# Side-chain substitutions in a minibinder against a Bacillota DNA-packaging protein

The target is a DNA-packaging protein from Bacillota.

Target sequence: MALIDDVKLALRISHTAIDSDIQDVIDACLMDLKSSGIVIPDEKKEEYALVKQAVKTYCKANLGLENTESEKYQRSYDLLKQHMSLIAEFRGDSVV

Starting binder sequence: SDYVERFRRAPEEERRAVLREIIEELEREMESSEALIILARIVDDNPDYDDDRVDAVFEIEEAEASQ

A model of the two together, with the target as the first chain:
């Protein structure tokens, strides 16, 4: 299942009208993770679930759906990112 | 892994209470990074609990910071 499908499920979006906007925000999230030194693990790994949660949280903060919660979601994303940077699988040195 | 199944077996109206119990156990028994991965797996299939997950991230961080 692609990340956009996971994001749309979390946001309860069943149409395709803003898919391009959602994908742009997903791409921005992934770039922000990478610029913070995080290497995205294979999607089969258990820790990939944390990437999915970070992306969902980032999208809630940045899609402009309801601004009263966006600071909370941004703060949660920042905390998730901090924890991800401490996990060896996200540093890229755990490959065989 | 037992945590994911425990949450899935709970009746709908009990799931928030069970999730609360799981979060408290995760905070006691393992490091924050491991706890967050398990929490993410629990809510991955359950979008009704995304806000519960968001709040739990703050709780886990605050518990760690108070030590």
């Amino acid at each position: 299942m692609a990340l956009i499908d996971d994001v749309k499920l979390a946001l309860r979006i069943s149409h395709t009208a803003i898919d391009s906007d959602i994908q742009d925000v997903i791409d921005a999230c992934l770039m922000d993770l990478k610029s913070s030194g995080i290497v995205i693990p294979d999607e089969k790994k258990e820790e990939y679930a944390l990437v999915k949660q970070a992306v969902k949280t980032y999208c809630k903060a940045n899609l402009g759906l309801e601004n009263t919660e966006s600071e909370k979601y941004q703060r949660s994303y920042d905390l998730l990112k901090q924890h991800m940077s401490l996990i060896a699988e996200f540093r890229g040195d755990s490959v065989v | 892994s037992d945590y994911v199944e425990r949450f899935r077996r709970a009746p709908e109206e009990e799931r928030r209470a069970v999730l609360r119990e799981i979060i408290e156990e995760l905070e006691r028994e393992m490091e924050s990074s491991e706890a967050l991965i398990i929490l993410a797996r629990i809510v991955d299939d359950n979008p009704d609990y995304d806000d519960d997950r968001v709040d739990a991230v703050f709780e886990i961080e605050e518990a760690e910071a108070s030590q």

All structures and binding outcomes described here are computed predictions, not measurements.

## Design 1: A40L and D44S

For A40L with D44S, predicted binding is much lower than for the starting binder. Originally, A40 in binder helix 3 rests against target A49, L50 and Q53, while D44 in the following loop forms a salt bridge with target K52. Leucine may crowd the alanine's site, and serine lacks aspartate's charge, but no reliable pose emerges to distinguish these effects. The starting binder remains the working design, on which the next substitutions are made.

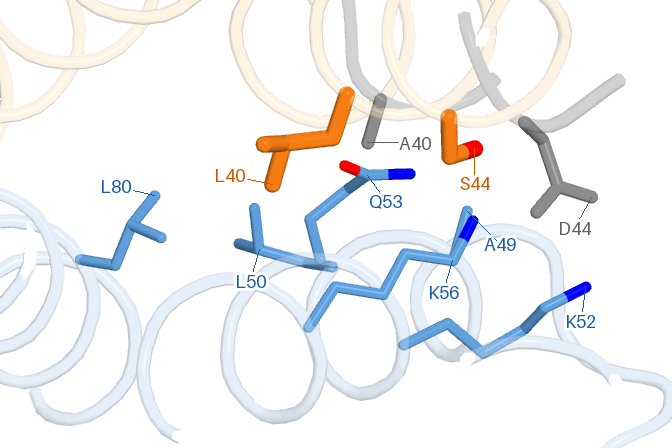
A40L and D44S overlaid on the earlier pose near target A49, L50, K52 and Q53, with old side chains gray, new ones orange and target residues blue. In every panel, a dashed line is a polar contact in that particular model; a bond that most other predictions lack is treated as absent in the text.

## Design 2: P47L, R53L and E61V

With the working design as the baseline, P47L, R53L and E61V together raise predicted affinity. In the loop, leucine keeps proline's contact with target L9. In helix 4, L53 gives up arginine's hydrogen bonds to target Q53 and T57 but still packs against Q53. V61 lies against target H83, replacing a glutamate that hydrogen-bonded to it and touched L79. Binder L36 also gains contact with target L50. Nonpolar side chains may suit this face of helix 4, although no single substitution can be credited. This becomes the working design.

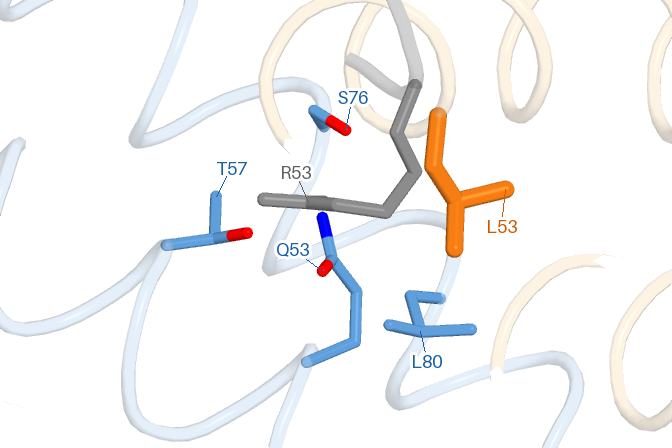
R53L beside target Q53, T57, S76 and L80.

## Design 3: S32Y and D44V

The variant carrying S32Y and D44V is predicted to lose much of its affinity. Beforehand, S32 in helix 3 hydrogen-bonds to target H83, and D44 pairs with target K52 despite lying near the like-charged D6. Tyrosine needs far more room than serine, and valine cannot form a salt bridge. Either could matter, since the complex cannot be modelled with confidence. Neither substitution is kept.

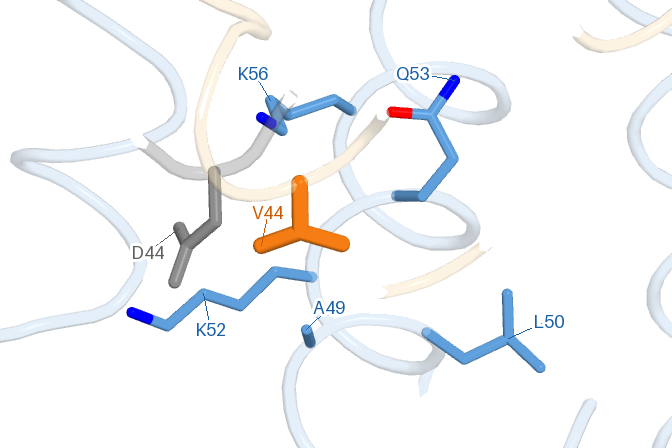
D44V overlaid on the earlier pose near target A49, K52 and K56.

## Design 4: I37L and L53F

Under I37L and L53F, computed affinity goes up. In helix 3, L37 keeps isoleucine's contact with target E47 and adds L50. In helix 4, F53 extends beyond target Q53 to L50 and L80, so both new side chains plausibly improve coverage of these exposed leucines. Binder D50 also gains a hydrogen bond to target Q53 and a salt bridge with K56, though binder L36 leaves target L50. Both substitutions enter the working design.

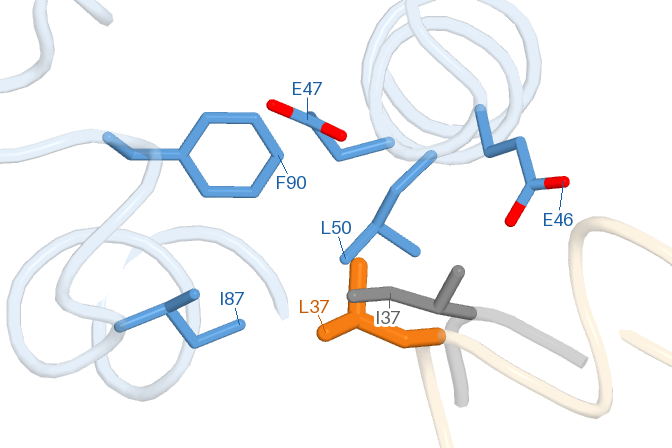
I37L among target E47, L50, I87 and F90.

## Design 5: D50G, V57S and E64R

The D50G, V57S and E64R mutant should bind less avidly than the working design. Glycine removes the helix 4 aspartate's bonds to target Q53 and K56. Further along, serine only grazes target S76 and L79, where valine packed against L79 and L80. E64 hardly reached target H83, and arginine finds no stable partner. The lost charge pairing and hydrophobic packing are the likelier causes, and the design is set aside.

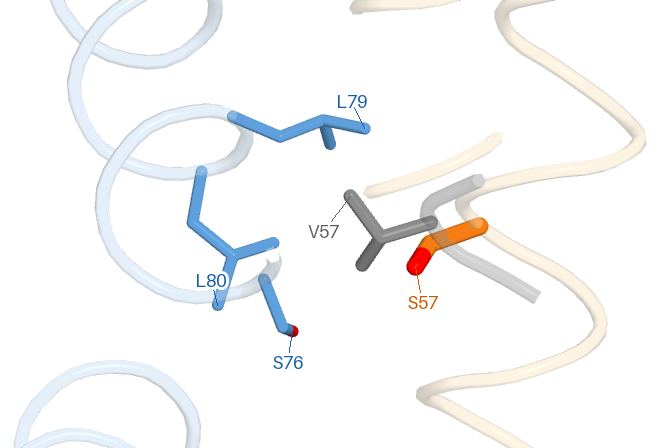
V57S facing target S76, L79 and L80.

## Design 6: A40E and D50N

The variant with A40E and D50N is predicted to bind far less tightly than the working design. Glutamate brings bulk and charge to a position that sat against nonpolar target A49 and L50. Asparagine can still hydrogen-bond, but cannot reproduce the salt bridge from D50 to target K56. Without a dependable pose these explanations remain conjecture. The working design is unchanged.

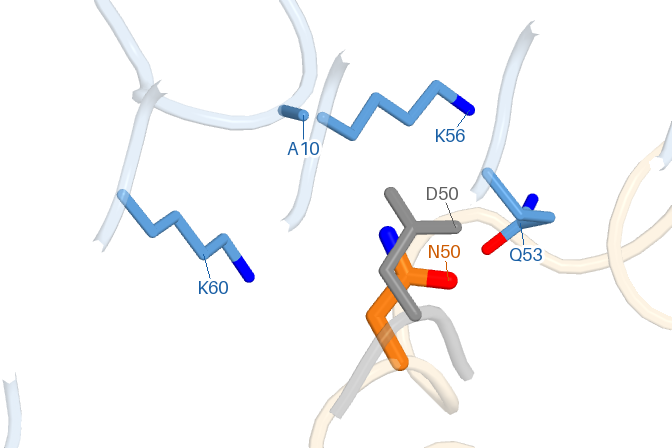
D50N overlaid on the earlier pose near target Q53, K56 and K60.

## Design 7: D44Y and D50S

For D44Y with D50S, modelled binding is much lower. Y44 packs against target A49 and K52, hydrogen-bonds to K52 and makes a backbone hydrogen bond with K56. S50 hydrogen-bonds to target K60 in place of the aspartate's contacts with Q53 and K56. The salt bridges at both positions disappear, which suggests that neutral hydrogen bonds are poor replacements on this lysine-rich surface. Both aspartates are retained.

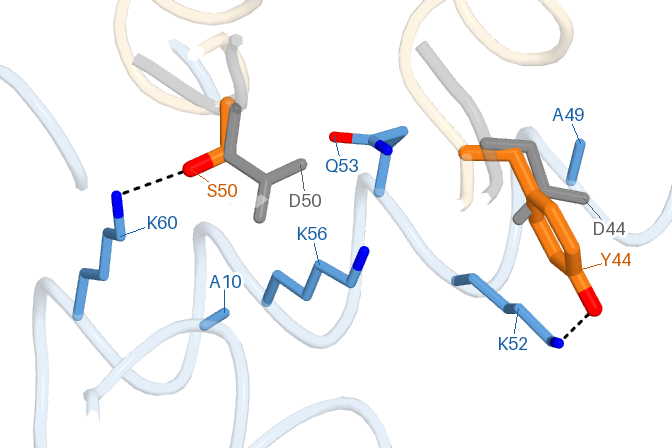
D44Y and D50S beside target A49, K52, Q53, K56 and K60.

## Design 8: A40N, R41K and D55N

Relative to the working design, A40N, R41K and D55N sharply lower predicted affinity. Asparagine at 40 puts a larger, polar group against target A49 and L50. R41 in helix 3 forms a salt bridge with target E46, which the shorter lysine might or might not preserve. D55N neutralizes the helix 4 partner of target K72. No credible pose shows which matters most, and none is carried forward.

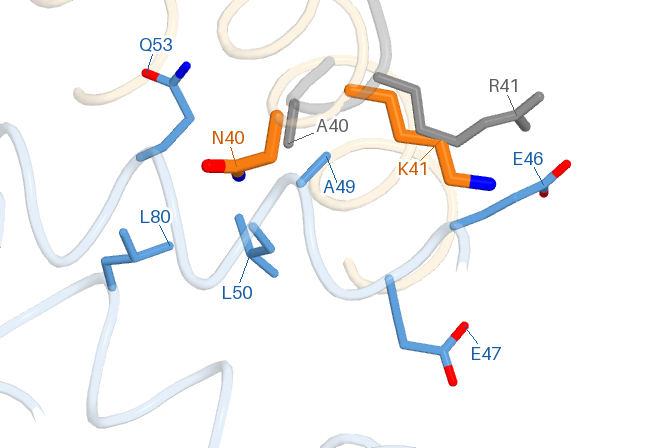
A40N and R41K overlaid on the earlier pose near target E46, A49 and L50.

## Design 9: L37A, R41K and D55N

The combination of L37A, R41K and D55N is predicted to be strongly affinity-lowering. Alanine is probably too short to replace L37 against target E47 and L50, and the binder's placement is again uncertain. Because R41K and D55N recur from Design 8, disturbed pairing with target E46 or K72 could underlie both results. The working design stands.

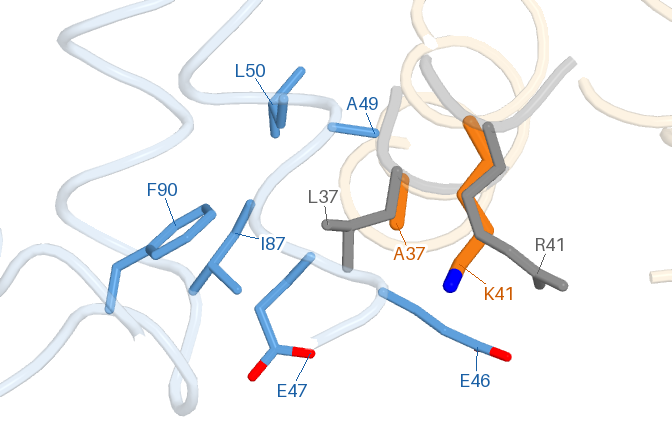
L37A and R41K overlaid on the earlier pose near target E46, E47 and L50.

## Design 10: L37F and D51L

Under L37F and D51L, predicted affinity falls steeply. F37 keeps target E47 and L50 and also reaches I87, E89 and F90. In helix 4, L51 packs against target E69 and Y73 but forfeits aspartate's salt bridge with K60 and hydrogen bond to Y73. Binder D50 picks up K60, while binder F53 loses target L80. The wider packing apparently fails to offset these losses, and the pair is discarded.

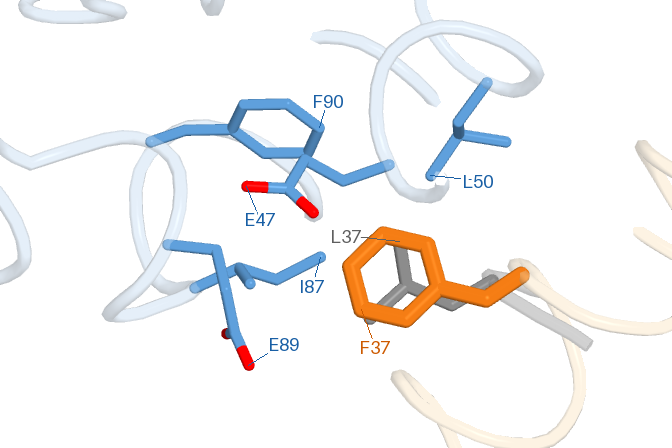
L37F against target E47, L50, I87, E89 and F90.

## Design 11: F53N and E64Y

The F53N and E64Y mutant should bind far less avidly than the working design. Neither new side chain holds a steady contact. That changes little at the peripheral position 64, but at 53 it removes packing against target L50, Q53 and L80. The binder shifts: its D50 loses target Q53 and K56, and its D51 trades target K60 for R12. The phenylalanine may therefore help hold the pose. Neither substitution is adopted.

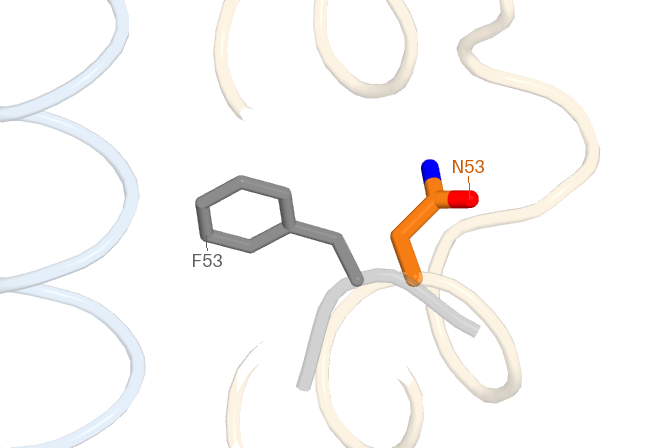
F53N with the old binder overlaid on the new pose, where no target residue is near enough to draw.

## Design 12: L36I and L47P

The variant with L36I and L47P is predicted to bind more tightly than the working design. In helix 3, I36 keeps leucine's contact with target H83 and adds L50. The restored proline touches target L9 as leucine did, and may stiffen the loop. Binder V61 gains target L79, whereas binder F53 loses L50 and S32 loses its hydrogen bond to H83. With contacts both gained and lost, the source of the improvement is unclear. This becomes the working design.

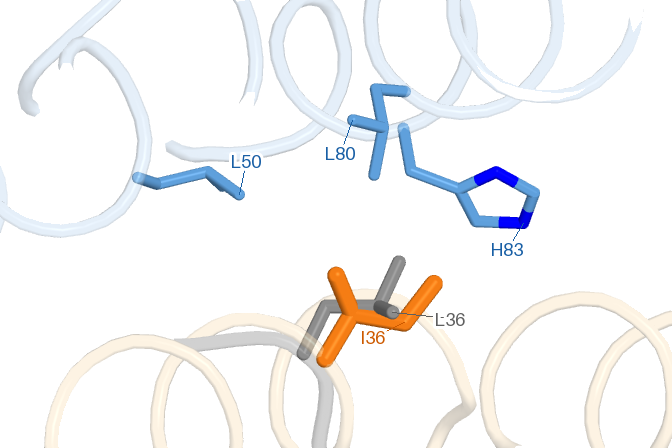
L36I beside target L50, L80 and H83.

## Design 13: D45Y and D55W

For D45Y with D55W, predicted binding is lower. D45 in the loop pairs with target K52, albeit close to the acidic D6, whereas tyrosine only brushes K52. Tryptophan at 55 loses the salt bridge with target K72 and makes no lasting contact. Aromatic bulk seems a poor exchange for charge at these sites, and both aspartates stay.

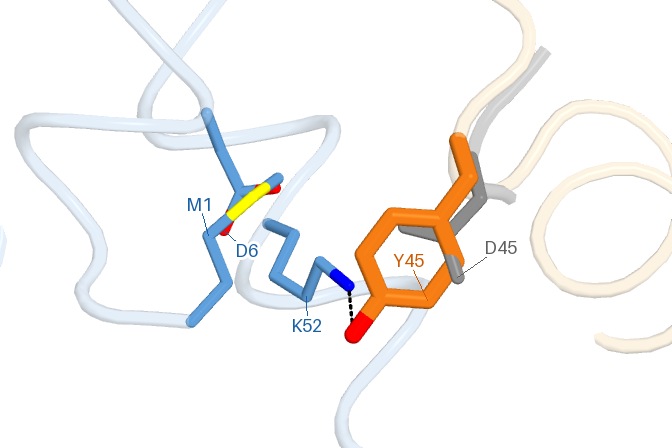
D45Y near target M1, D6 and K52.

## Design 14: D51K, V57F and V61R

Against the working design, D51K, V57F and V61R greatly reduce computed affinity. K51 abandons target K60 and Y73 and places a positive charge near K72, a likely source of repulsion. F57 keeps target L79 and L80 and adds H83, but R61 only skims L79, Q82 and H83, where valine packed against L79. Any benefit from the phenylalanine cannot be separated out, and the design is dropped.

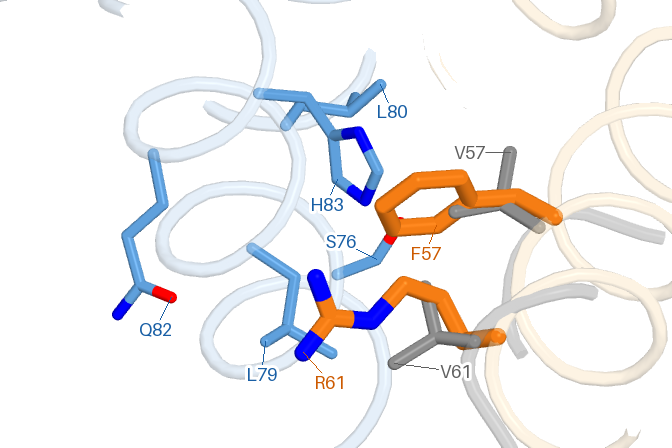
V57F and V61R facing target L79, L80, Q82 and H83.

## Design 15: F53W and V61T

The pairing of F53W and V61T is predicted to be strongly affinity-lowering. W53 keeps target Q53 and L80 and adds L50, while T61 exchanges packing on target L79 for a hydrogen bond to H83. Binder I36 loses target L50, and binder V57 loses L80. The larger ring may displace its neighbours, though the contacts do not fully explain so large a drop. The working design is retained.

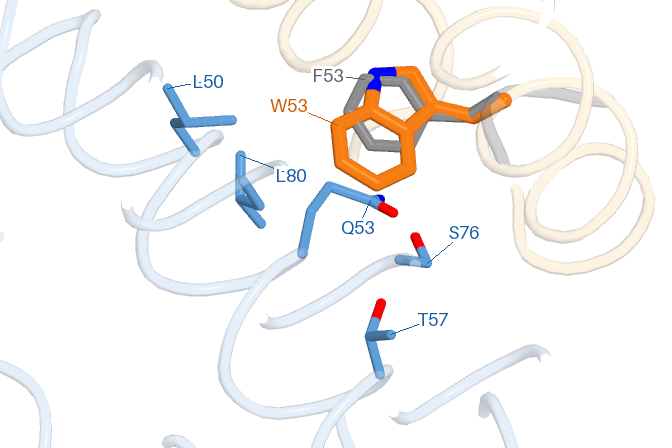
F53W among target L50, Q53, T57 and L80.

## Design 16: I36V, A40R and F53I

Under I36V, A40R and F53I, expected affinity goes down sharply. Valine shortens the side chain touching target L50 and H83, and isoleucine removes the ring against Q53 and L80. Arginine is long and charged for the alanine's site beside target A49 and L50. As with every earlier replacement of A40, no trustworthy pose results, hinting at limited room there. None of these is kept.

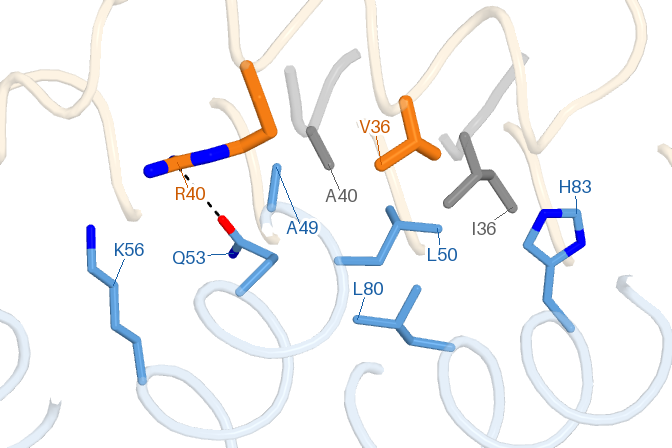
A40R and I36V overlaid on the earlier pose near target A49, L50, Q53 and H83.

## Design 17: S32R and D55Q

The S32R and D55Q mutant should bind much less avidly than the working design. R32 packs against target H83, which serine scarcely touched. Q55 still meets target K72 but cannot form a salt bridge, and binder V57 loses target L80. These losses plausibly outweigh the added packing, so the working design stays as it is.

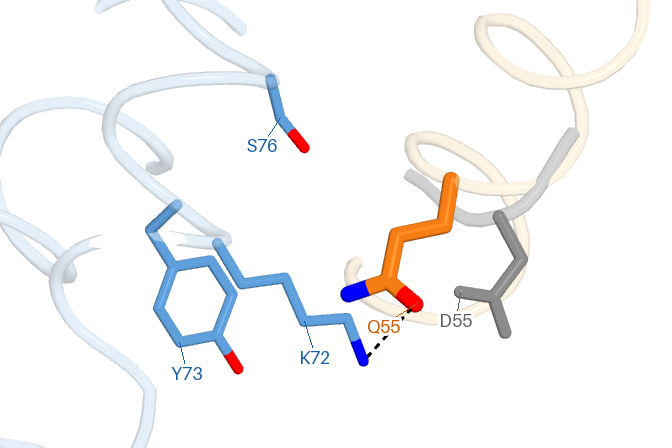
D55Q beside target K72, Y73 and S76.

## Design 18: S32Q, D55S and V61L

The variant with S32Q, D55S and V61L is predicted to bind less tightly than the working design. Q32 remains marginal to target H83. L61 keeps target L79 and adds H83, which binder I36 relinquishes. S55 loses target K72, and a new salt bridge from binder E62 to target R75 apparently does not compensate. These substitutions are not carried forward.

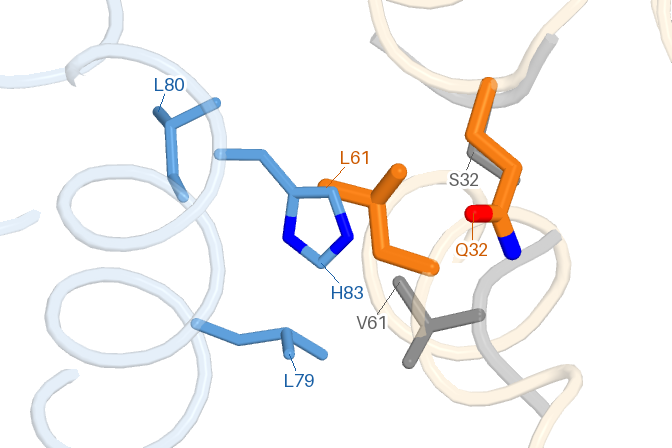
V61L and S32Q near target L79, L80 and H83.

## What the predictions favor

The best binder overall is Design 12, which has a confidently modelled interface and is predicted to bind far better than the start. Its net substitutions are L36I, I37L, R53F and E61V.

Final binder sequence: SDYVERFRRAPEEERRAVLREIIEELEREMESSEAILILARIVDDNPDYDDDFVDAVFEIVEAEASQ

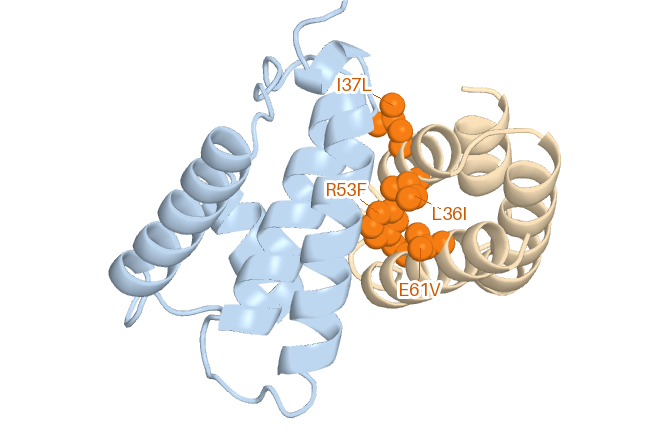
The final complex, with the target pale blue, the binder pale orange and side chains that differ from the start as orange spheres.

The predictions favor a nonpolar face fitted to target L50, L79, L80 and H83. Binder helix 3 supplies medium aliphatic side chains at 36 and 37 and a small alanine at 40. Helix 4 supplies phenylalanine at 53 and valines at 57 and 61. F58, against target K72, R75, S76 and L79, is never varied.

Around this face, the models favor complementary charges: binder D44 and D45 with target K52, D50 with K56, D51 with K60, D55 with K72, and R41 with E46. Every design that replaces one of these has lower predicted affinity, although each carries several substitutions, so individual contributions remain inferences.

The predictions argue against enlarging A40, neutralizing or reversing these aspartates, and placing polar side chains at 53, 57 or 61. Added bulk is no dependable remedy: designs with F37, W53 or F57 reach more of the target at those positions, yet are predicted to bind much more weakly.